Researcher: An exposed tyrosine on a helix of the target, an RNA polymerase sigma-like factor, meets two helices of a 64-residue minibinder.

The target sequence is: MYTVMTKRRRSEHYVNNKEFLAAIVEYKRKVREAAEKEHPGITNSELKSWKSPNKPQITNYLGECFLKIATHLSYKPNFVNYMFKDDMICDGIENCVQYINNFDPEKSSNPFAYFTQIIHYAFLRRIQKEKKQLEIKTKIIERSGYSEVFSDDGMMAGTESDYNTIKDNINYRYNQ

The starting binder is: MTVHELFHKLNESKTIEEARYYIKQLYERIEVANLSEELRRQFRAMTAHNGEIVIRYLEEQEAQ

Predicted starting complex, target first:
């Protein structure tokens, strides 16, 4: 009995869905209340684009839920062992905070699935960003020709023929 | 429908049958979409993970 309940809870339900949903609904209510105080008669369309220092901060409980989801997702085999794991987790939480008001309790009562999707996308975007930055750095080093040979060629090649000869020999060795 | 739109449909599924339909659509779309093999692998993993979350949630709702 304990082992079955532990396995089920460990695999799927480290965030209580009912409690999580209730906390989201309460947060959205506070956001609407603050927005209406600042702009009486604000429409739902205007509320979605509302930005203000008076916007309620995410609650500690909601932040903990986002952190738990992001941390658990970071242990999946396709995400484990990245040196920028902490950046991935922070990106995931930041996106959850950014998009929390887009969650619609009328369309879904499963916020766990919604925020898992958001965090998943944040992880993928971070991974692609880091790979692109590494690829760019690698191409810059190879193209810039900071090799000692070019520097030596430039200083030793007081004539054009010596420079071209040395350059061709190097390219021949590396391109074979 | 895009892979992104299909994930939203999966998350909003009200029945296990609906969720299974969108999981199938996701796998099919991922194989034909213009994606790198790395992204294709990642979206397959995401489909399996989010699919499991939705299916288990709906199973719990039916058991009540």
């Amino acid at each position: 009995m304990y082992t079955v309940m532990t396995k089920r809870r460990r695999s799927e339900h480290y965030v209580n869905n009912k409690e999580f949903l209730a906390a989201i609904v309460e947060y959205k209510r506070k956001v609407r209340e603050a927005a209406e105080k600042e702009h009486p008669g604000i429409t739902n369309s205007e509320l979605k684009s509302w930005k203000s220092p008076n916007k309620p901060q995410i609650t500690n409980y909601l932040g903990e839920c986002f952190l738990k989801i992001a941390t658990h997702l970071s242990y999946k085999p396709n995400f484990v062992n990245y040196m920028f794991k902490d950046d991935m987790i922070c990106d995931g939480i930041e996106n959850c905070v950014q998009y929390i008001n887009n969650f619609d309790p009328e369309k879904s009562s499963n916020p766990f699935a919604y925020f898992t999707q958001i965090i998943h996308y944040a992880f993928l975007r971070r991974i692609q960003k880091e790979k692109k930055q590494l690829e760019i750095k690698t191409k810059i080093i190879e193209r810039s020709g900071y090799s000692e040979v070019f520097s030596d060629d430039g200083m030793m090649a007081g004539t054009e023929s010596d420079y071209n000869t040395i350059k061709d020999n190097i390219n021949y060795r590396y391109n074979q | 429908m895009t892979v992104h739109e299909l994930f939203h449909k999966l998350n909003e599924s009200k029945t296990i049958e609906e969720a299974r339909y969108y999981i199938k659509q996701l796998y099919e779309r991922i194989e034909v979409a213009n994606l790198s093999e790395e992204l294709r692998r990642q979206f397959r993993a995401m489909t399996a993970h989010n699919g499991e979350i939705v299916i288990r949630y709906l199973e719990e709702q039916e058991a009540q």

Modeller: That is target Tyr121, touched by binder His4 from helix 1, and Phe43 and Met46 from helix 3. All structures and binding effects here are computed predictions, not experimental measurements.

Researcher: Could Leu39Glu, in binder helix 3, strengthen binding?

Modeller: Yes, predicted binding improves. Leucine rests against target Gln128, whereas glutamate hydrogen-bonds to it, probably a better match for that polar amide. The mutation is carried forward.

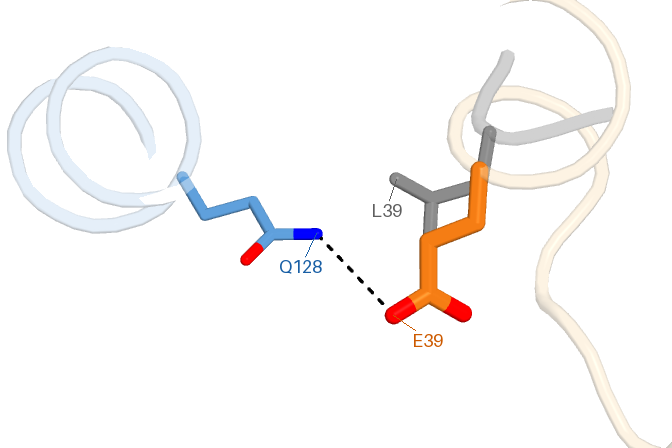
Leu39Glu beside target Gln128, with the old side chain gray, the new one orange and target residues blue. The close-ups each come from a single predicted structure, whose polar contacts are dashed; the description keeps to bonds found in a majority of the models.

Researcher: Is Gln42Leu, a turn further along, harmful or helpful?

Modeller: Very harmful, the model predicts. Leucine still touches target Asn78, Phe79 and Leu124, but cannot make glutamine's hydrogen bonds to the Asn78 backbone and side chain. Leaving those unreplaced may be the cost.

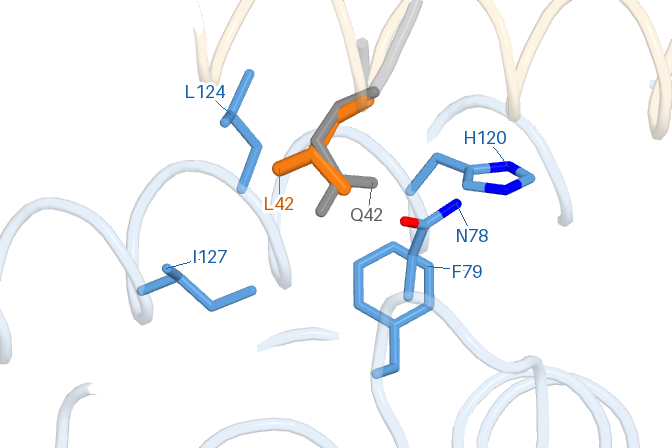
Gln42Leu among target Asn78, Phe79 and Leu124.

Researcher: With Met46Tyr/Ile53Val, is binding tightened or loosened?

Modeller: Greatly loosened in the prediction, with no reliable pose. Binder Met46 had lain against target Gln117, His120 and Tyr121, and Ile53 against target Phe112, Ala113 and Thr116. Tyrosine may crowd one patch, or valine underfill the other.

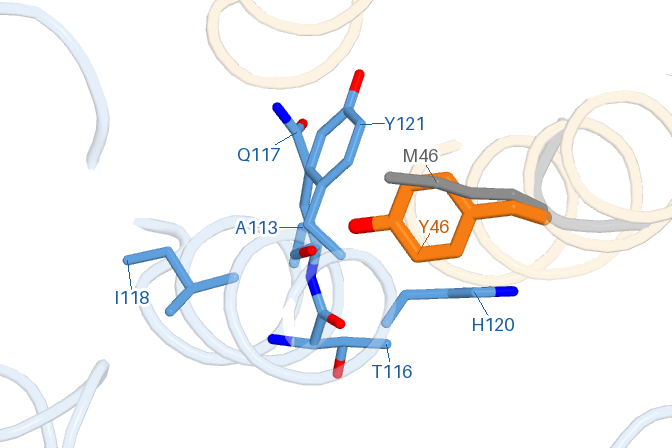
Met46Tyr overlaid on the earlier pose, near target Gln117, His120 and Tyr121.

Researcher: Would Glu12Trp/Arg56Gln leave binding unaffected?

Modeller: No, computed binding drops. In helix 1, tryptophan keeps the contact with target Lys107 and adds others, including Phe103 and Tyr114. Binder Gln56 grazes target Arg9, where arginine had no steady partner. Target Gln117 gains a hydrogen bond from binder Asn50 but loses binder Asn11 and Met46. Neither mutation can be blamed alone.

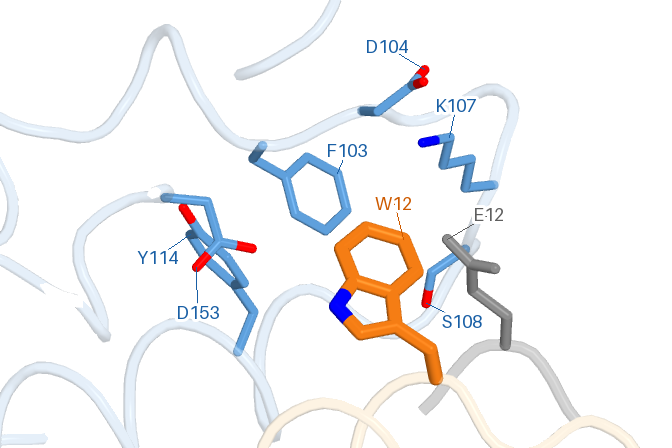
Glu12Trp near target Phe103, Lys107 and Tyr114.

Researcher: Is binding preserved, improved or reduced following Phe7Gln/Arg56His?

Modeller: Sharply reduced, as modelled. Glutamine adds hydrogen bonds to target Gln117 and Tyr121 where phenylalanine simply leaned on Gln117, and histidine only brushes target Arg8 and Arg10. The binder shifts and its Asn50 loses a bond to the target Ala113 backbone, which may outweigh the gains.

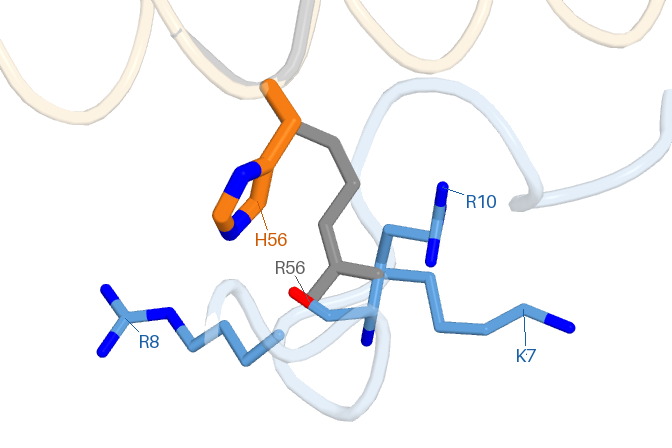
Arg56His near target Lys7, Arg8 and Arg10, with the old binder overlaid on the new pose.

Researcher: What would you anticipate from Gln42Ile?

Modeller: Essentially no change in predicted binding, so Gln42 stays. Isoleucine touches target Phe79 and Leu124 and, like leucine, gives up the bonds to target Asn78. Here, though, binder Arg41 picks up a hydrogen bond to Asn78, which may compensate.

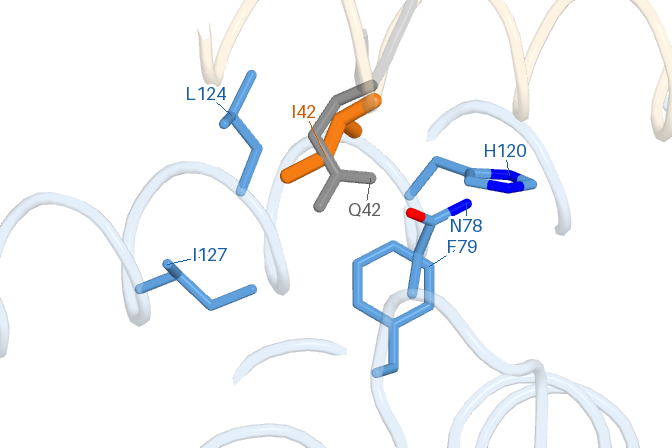
Gln42Ile among target Asn78, Phe79 and Leu124.

Researcher: Could His49Tyr/Ile53Phe boost binding?

Modeller: No, expected binding falls steeply, and the model cannot place the binder with confidence. Binder His49 had rested on target Lys76, and Ile53 on the patch around target Phe112. Larger rings may not fit this face of helix 3.

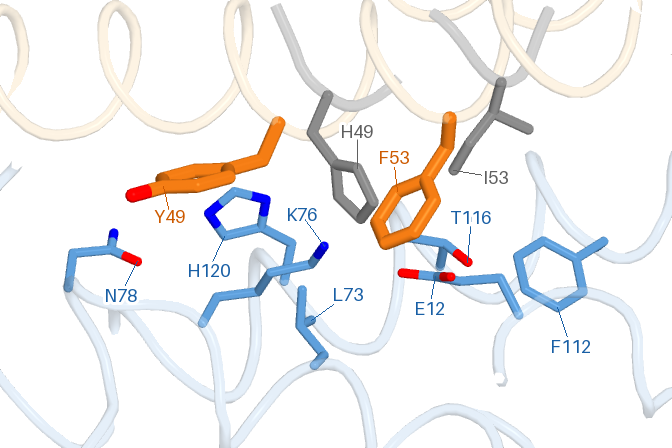
His49Tyr/Ile53Phe near target Lys76, Phe112, Thr116 and His120.

Researcher: Does Lys14Tyr/Ile53Asn help or harm the complex?

Modeller: It is predicted to harm it badly, leaving no dependable pose. Binder Lys14, in a loop, had only skimmed target Glu106 and Lys107. Asparagine at 53 would bring a polar amide to a largely nonpolar patch, but either mutation could be responsible.

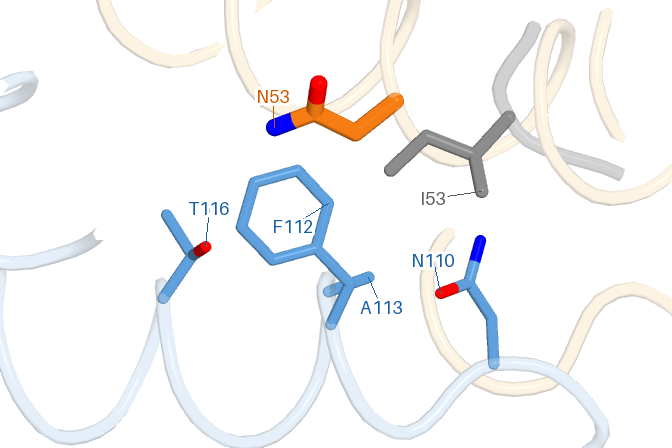
Ile53Asn near target Phe112, Ala113 and Thr116.

Researcher: With Lys14Tyr alone, is binding tightened or loosened?

Modeller: Much loosened, by the look of the prediction, and again the pose is uncertain. So the previous loss cannot be pinned on Ile53Asn. Lysine's faint contacts do not explain an effect this large, though its charge near target Glu106 might matter.

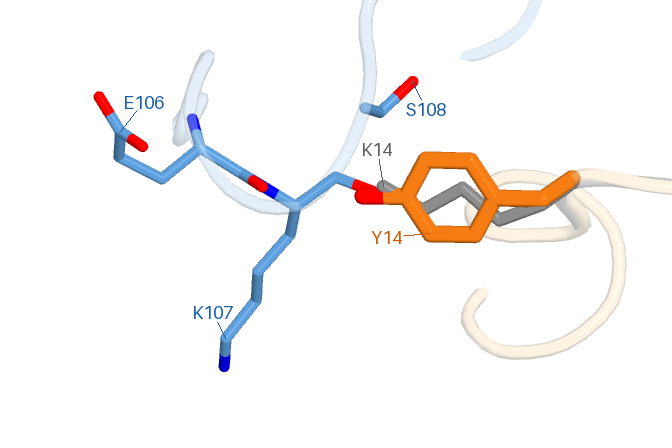
Lys14Tyr overlaid on the earlier pose, beside target Glu106, Lys107 and Ser108.

Researcher: Is it true that His4Ser would leave binding unaffected?

Modeller: No, modelled binding drops. Histidine both lies against target Tyr121 and hydrogen-bonds to it, while serine scarcely reaches it and is probably too short. The pose moves, and a new bond from binder Asn50 to target His120 apparently fails to compensate.

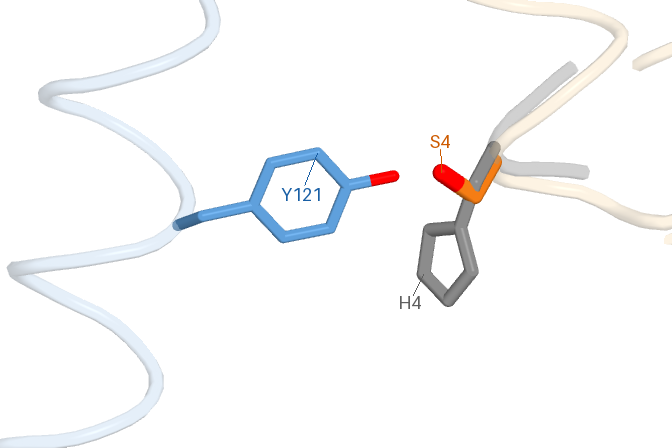
His4Ser beside target Tyr121.

Researcher: Does Asn50Tyr/Arg56Phe preserve, improve or reduce binding?

Modeller: It greatly reduces predicted binding, and no trustworthy pose emerges. Binder Asn50 had bonded to the target Ala113 backbone, while Arg56 had no regular partner. A ring so near the target helix may clash, although the pairing leaves that unproven.

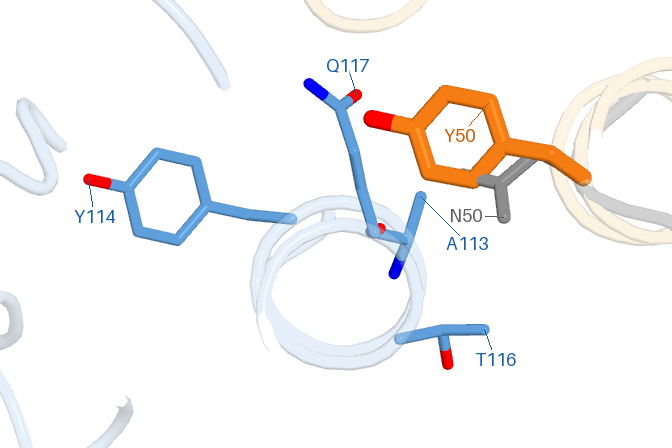
Asn50Tyr overlaid on the earlier pose, near target Ala113, Thr116 and Gln117.

Researcher: What outcome would you expect from Phe7Trp?

Modeller: A large decline in computed binding, with the binder's placement unresolved. Phenylalanine had sat against target Gln117, and the bigger indole may not fit there.

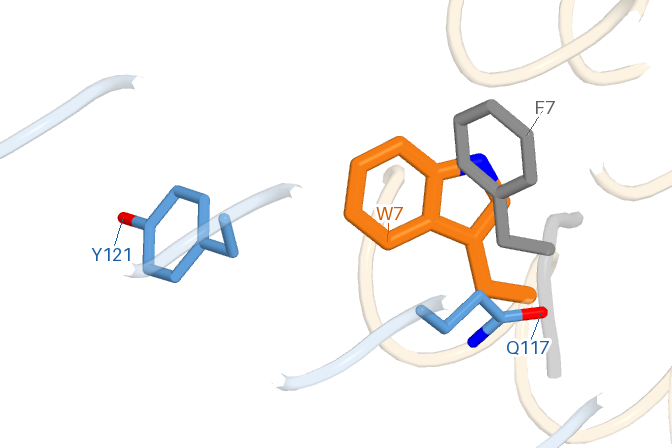
Phe7Trp beside target Gln117 and Tyr121.

Researcher: Could Asn50Ile/Tyr57Phe strengthen binding?

Modeller: Yes, it is predicted to beat the best design so far, which carries only Leu39Glu. Isoleucine trades the bond to target Ala113 for close contact with Thr116 and Gln117. Phenylalanine loses tyrosine's hydrogen bonds to target Ser109 but stays against target Asn17, Ser109 and Asn110. The pose shifts, and binder His49 bonds to target His120. A snugger fit may explain the gain, and both mutations are kept.

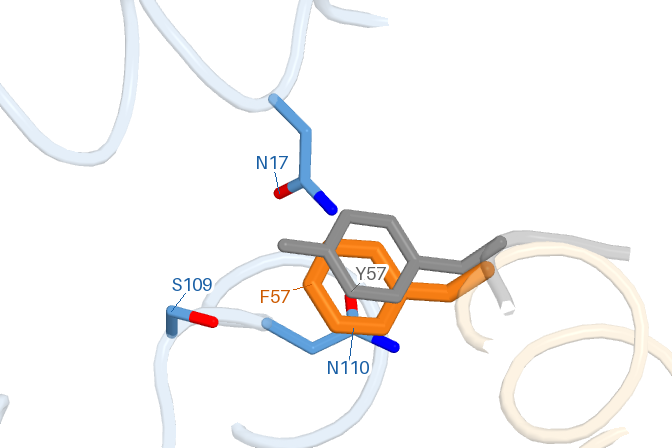
Tyr57Phe beside target Asn17, Ser109 and Asn110.

Researcher: Is Phe7Met/His49Asp harmful or helpful?

Modeller: Helpful, the model predicts, and both are carried forward. Aspartate keeps a hydrogen bond to target His120 and adds a salt bridge to target Lys76. Flexible methionine settles on target Gln117, which phenylalanine by now only grazed, while binder Met46 leaves it as the pose adjusts. Charge pairing plausibly contributes, but neither mutation is isolated.

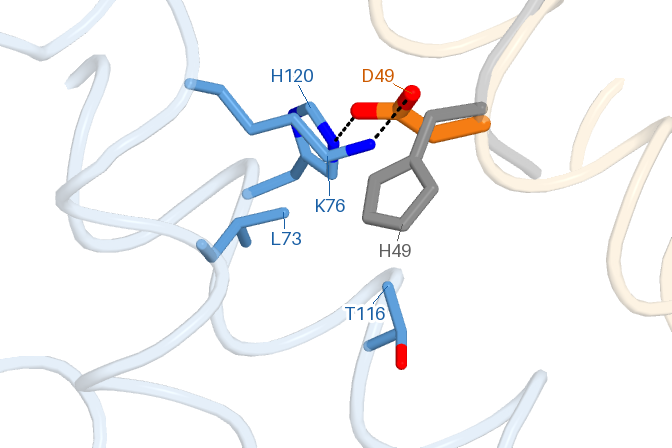
His49Asp near target Lys76 and His120.

Researcher: With His8Tyr/Ile53Glu, is binding tightened or loosened?

Modeller: Greatly loosened, as computed. In helix 1, tyrosine meets target Gln117 and Arg173, where histidine hardly reached Gln117. Glutamate keeps target Phe112 but loses Ala113 and Thr116, and in the shifted pose binder Gln42 loses its bond to the target Asn78 backbone. A charge on that largely nonpolar patch is a plausible cause.

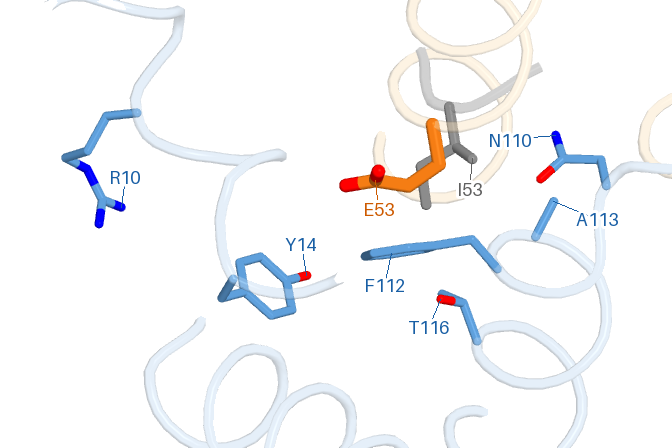
Ile53Glu near target Phe112, Ala113 and Thr116.

Researcher: Would Gln42Trp/Ile50Gln leave binding unaffected?

Modeller: No, predicted binding drops heavily. Tryptophan reaches target Ile127 but forfeits the hydrogen bonds to target Asn78. Binder Gln50 keeps isoleucine's contacts and bonds to the target backbone at Ala113 and Gln117, while binder Asn11 loses its backbone bonds to target Ala113 and Tyr114. Either loss could matter.

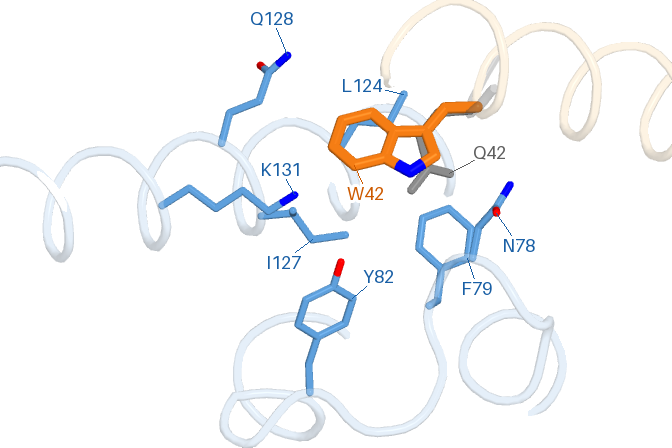
Gln42Trp among target Asn78, Leu124 and Ile127.

Researcher: Which design is best overall?

Modeller: The one carrying Phe7Met/Leu39Glu/His49Asp/Asn50Ile/Tyr57Phe. It has a confidently modelled interface and is predicted to bind far better than the start.

Its sequence is: MTVHELMHKLNESKTIEEARYYIKQLYERIEVANLSEEERRQFRAMTADIGEIVIRFLEEQEAQ

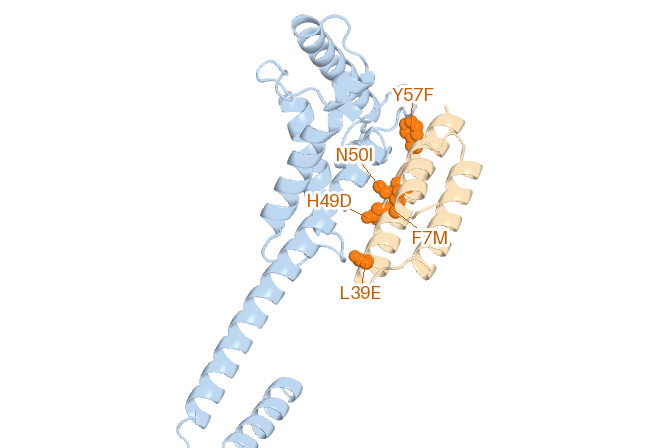
The final complex, with the target pale blue, the binder pale orange and side chains that differ from the start as orange spheres.

Researcher: What does this target want from a binder?

Modeller: Along binder helix 3, the predictions favor Gln42 hydrogen-bonding to target Asn78, Phe43 and Met46 against target Tyr121, and an acid at 49 for target Lys76 and His120. Nonpolar Ile50, Ile53 and Phe57 then cover the target from Ser109 to Gln117. Glutamate is favored over leucine at 39, though its bond to target Gln128 does not persist in the final model. In helix 1, they favor His4 on target Tyr121, Met7 on target Gln117 and Asn11 bonding to the target backbone, with Lys14 kept in the following loop.

They disfavor serine at binder position 4, tryptophan at 7, tyrosine at 14, and leaving target Asn78 without a hydrogen-bond partner. Rings at 46, 49 or 50 larger than the original side chains also look risky, as does replacing Ile53, though that evidence comes only from paired mutations.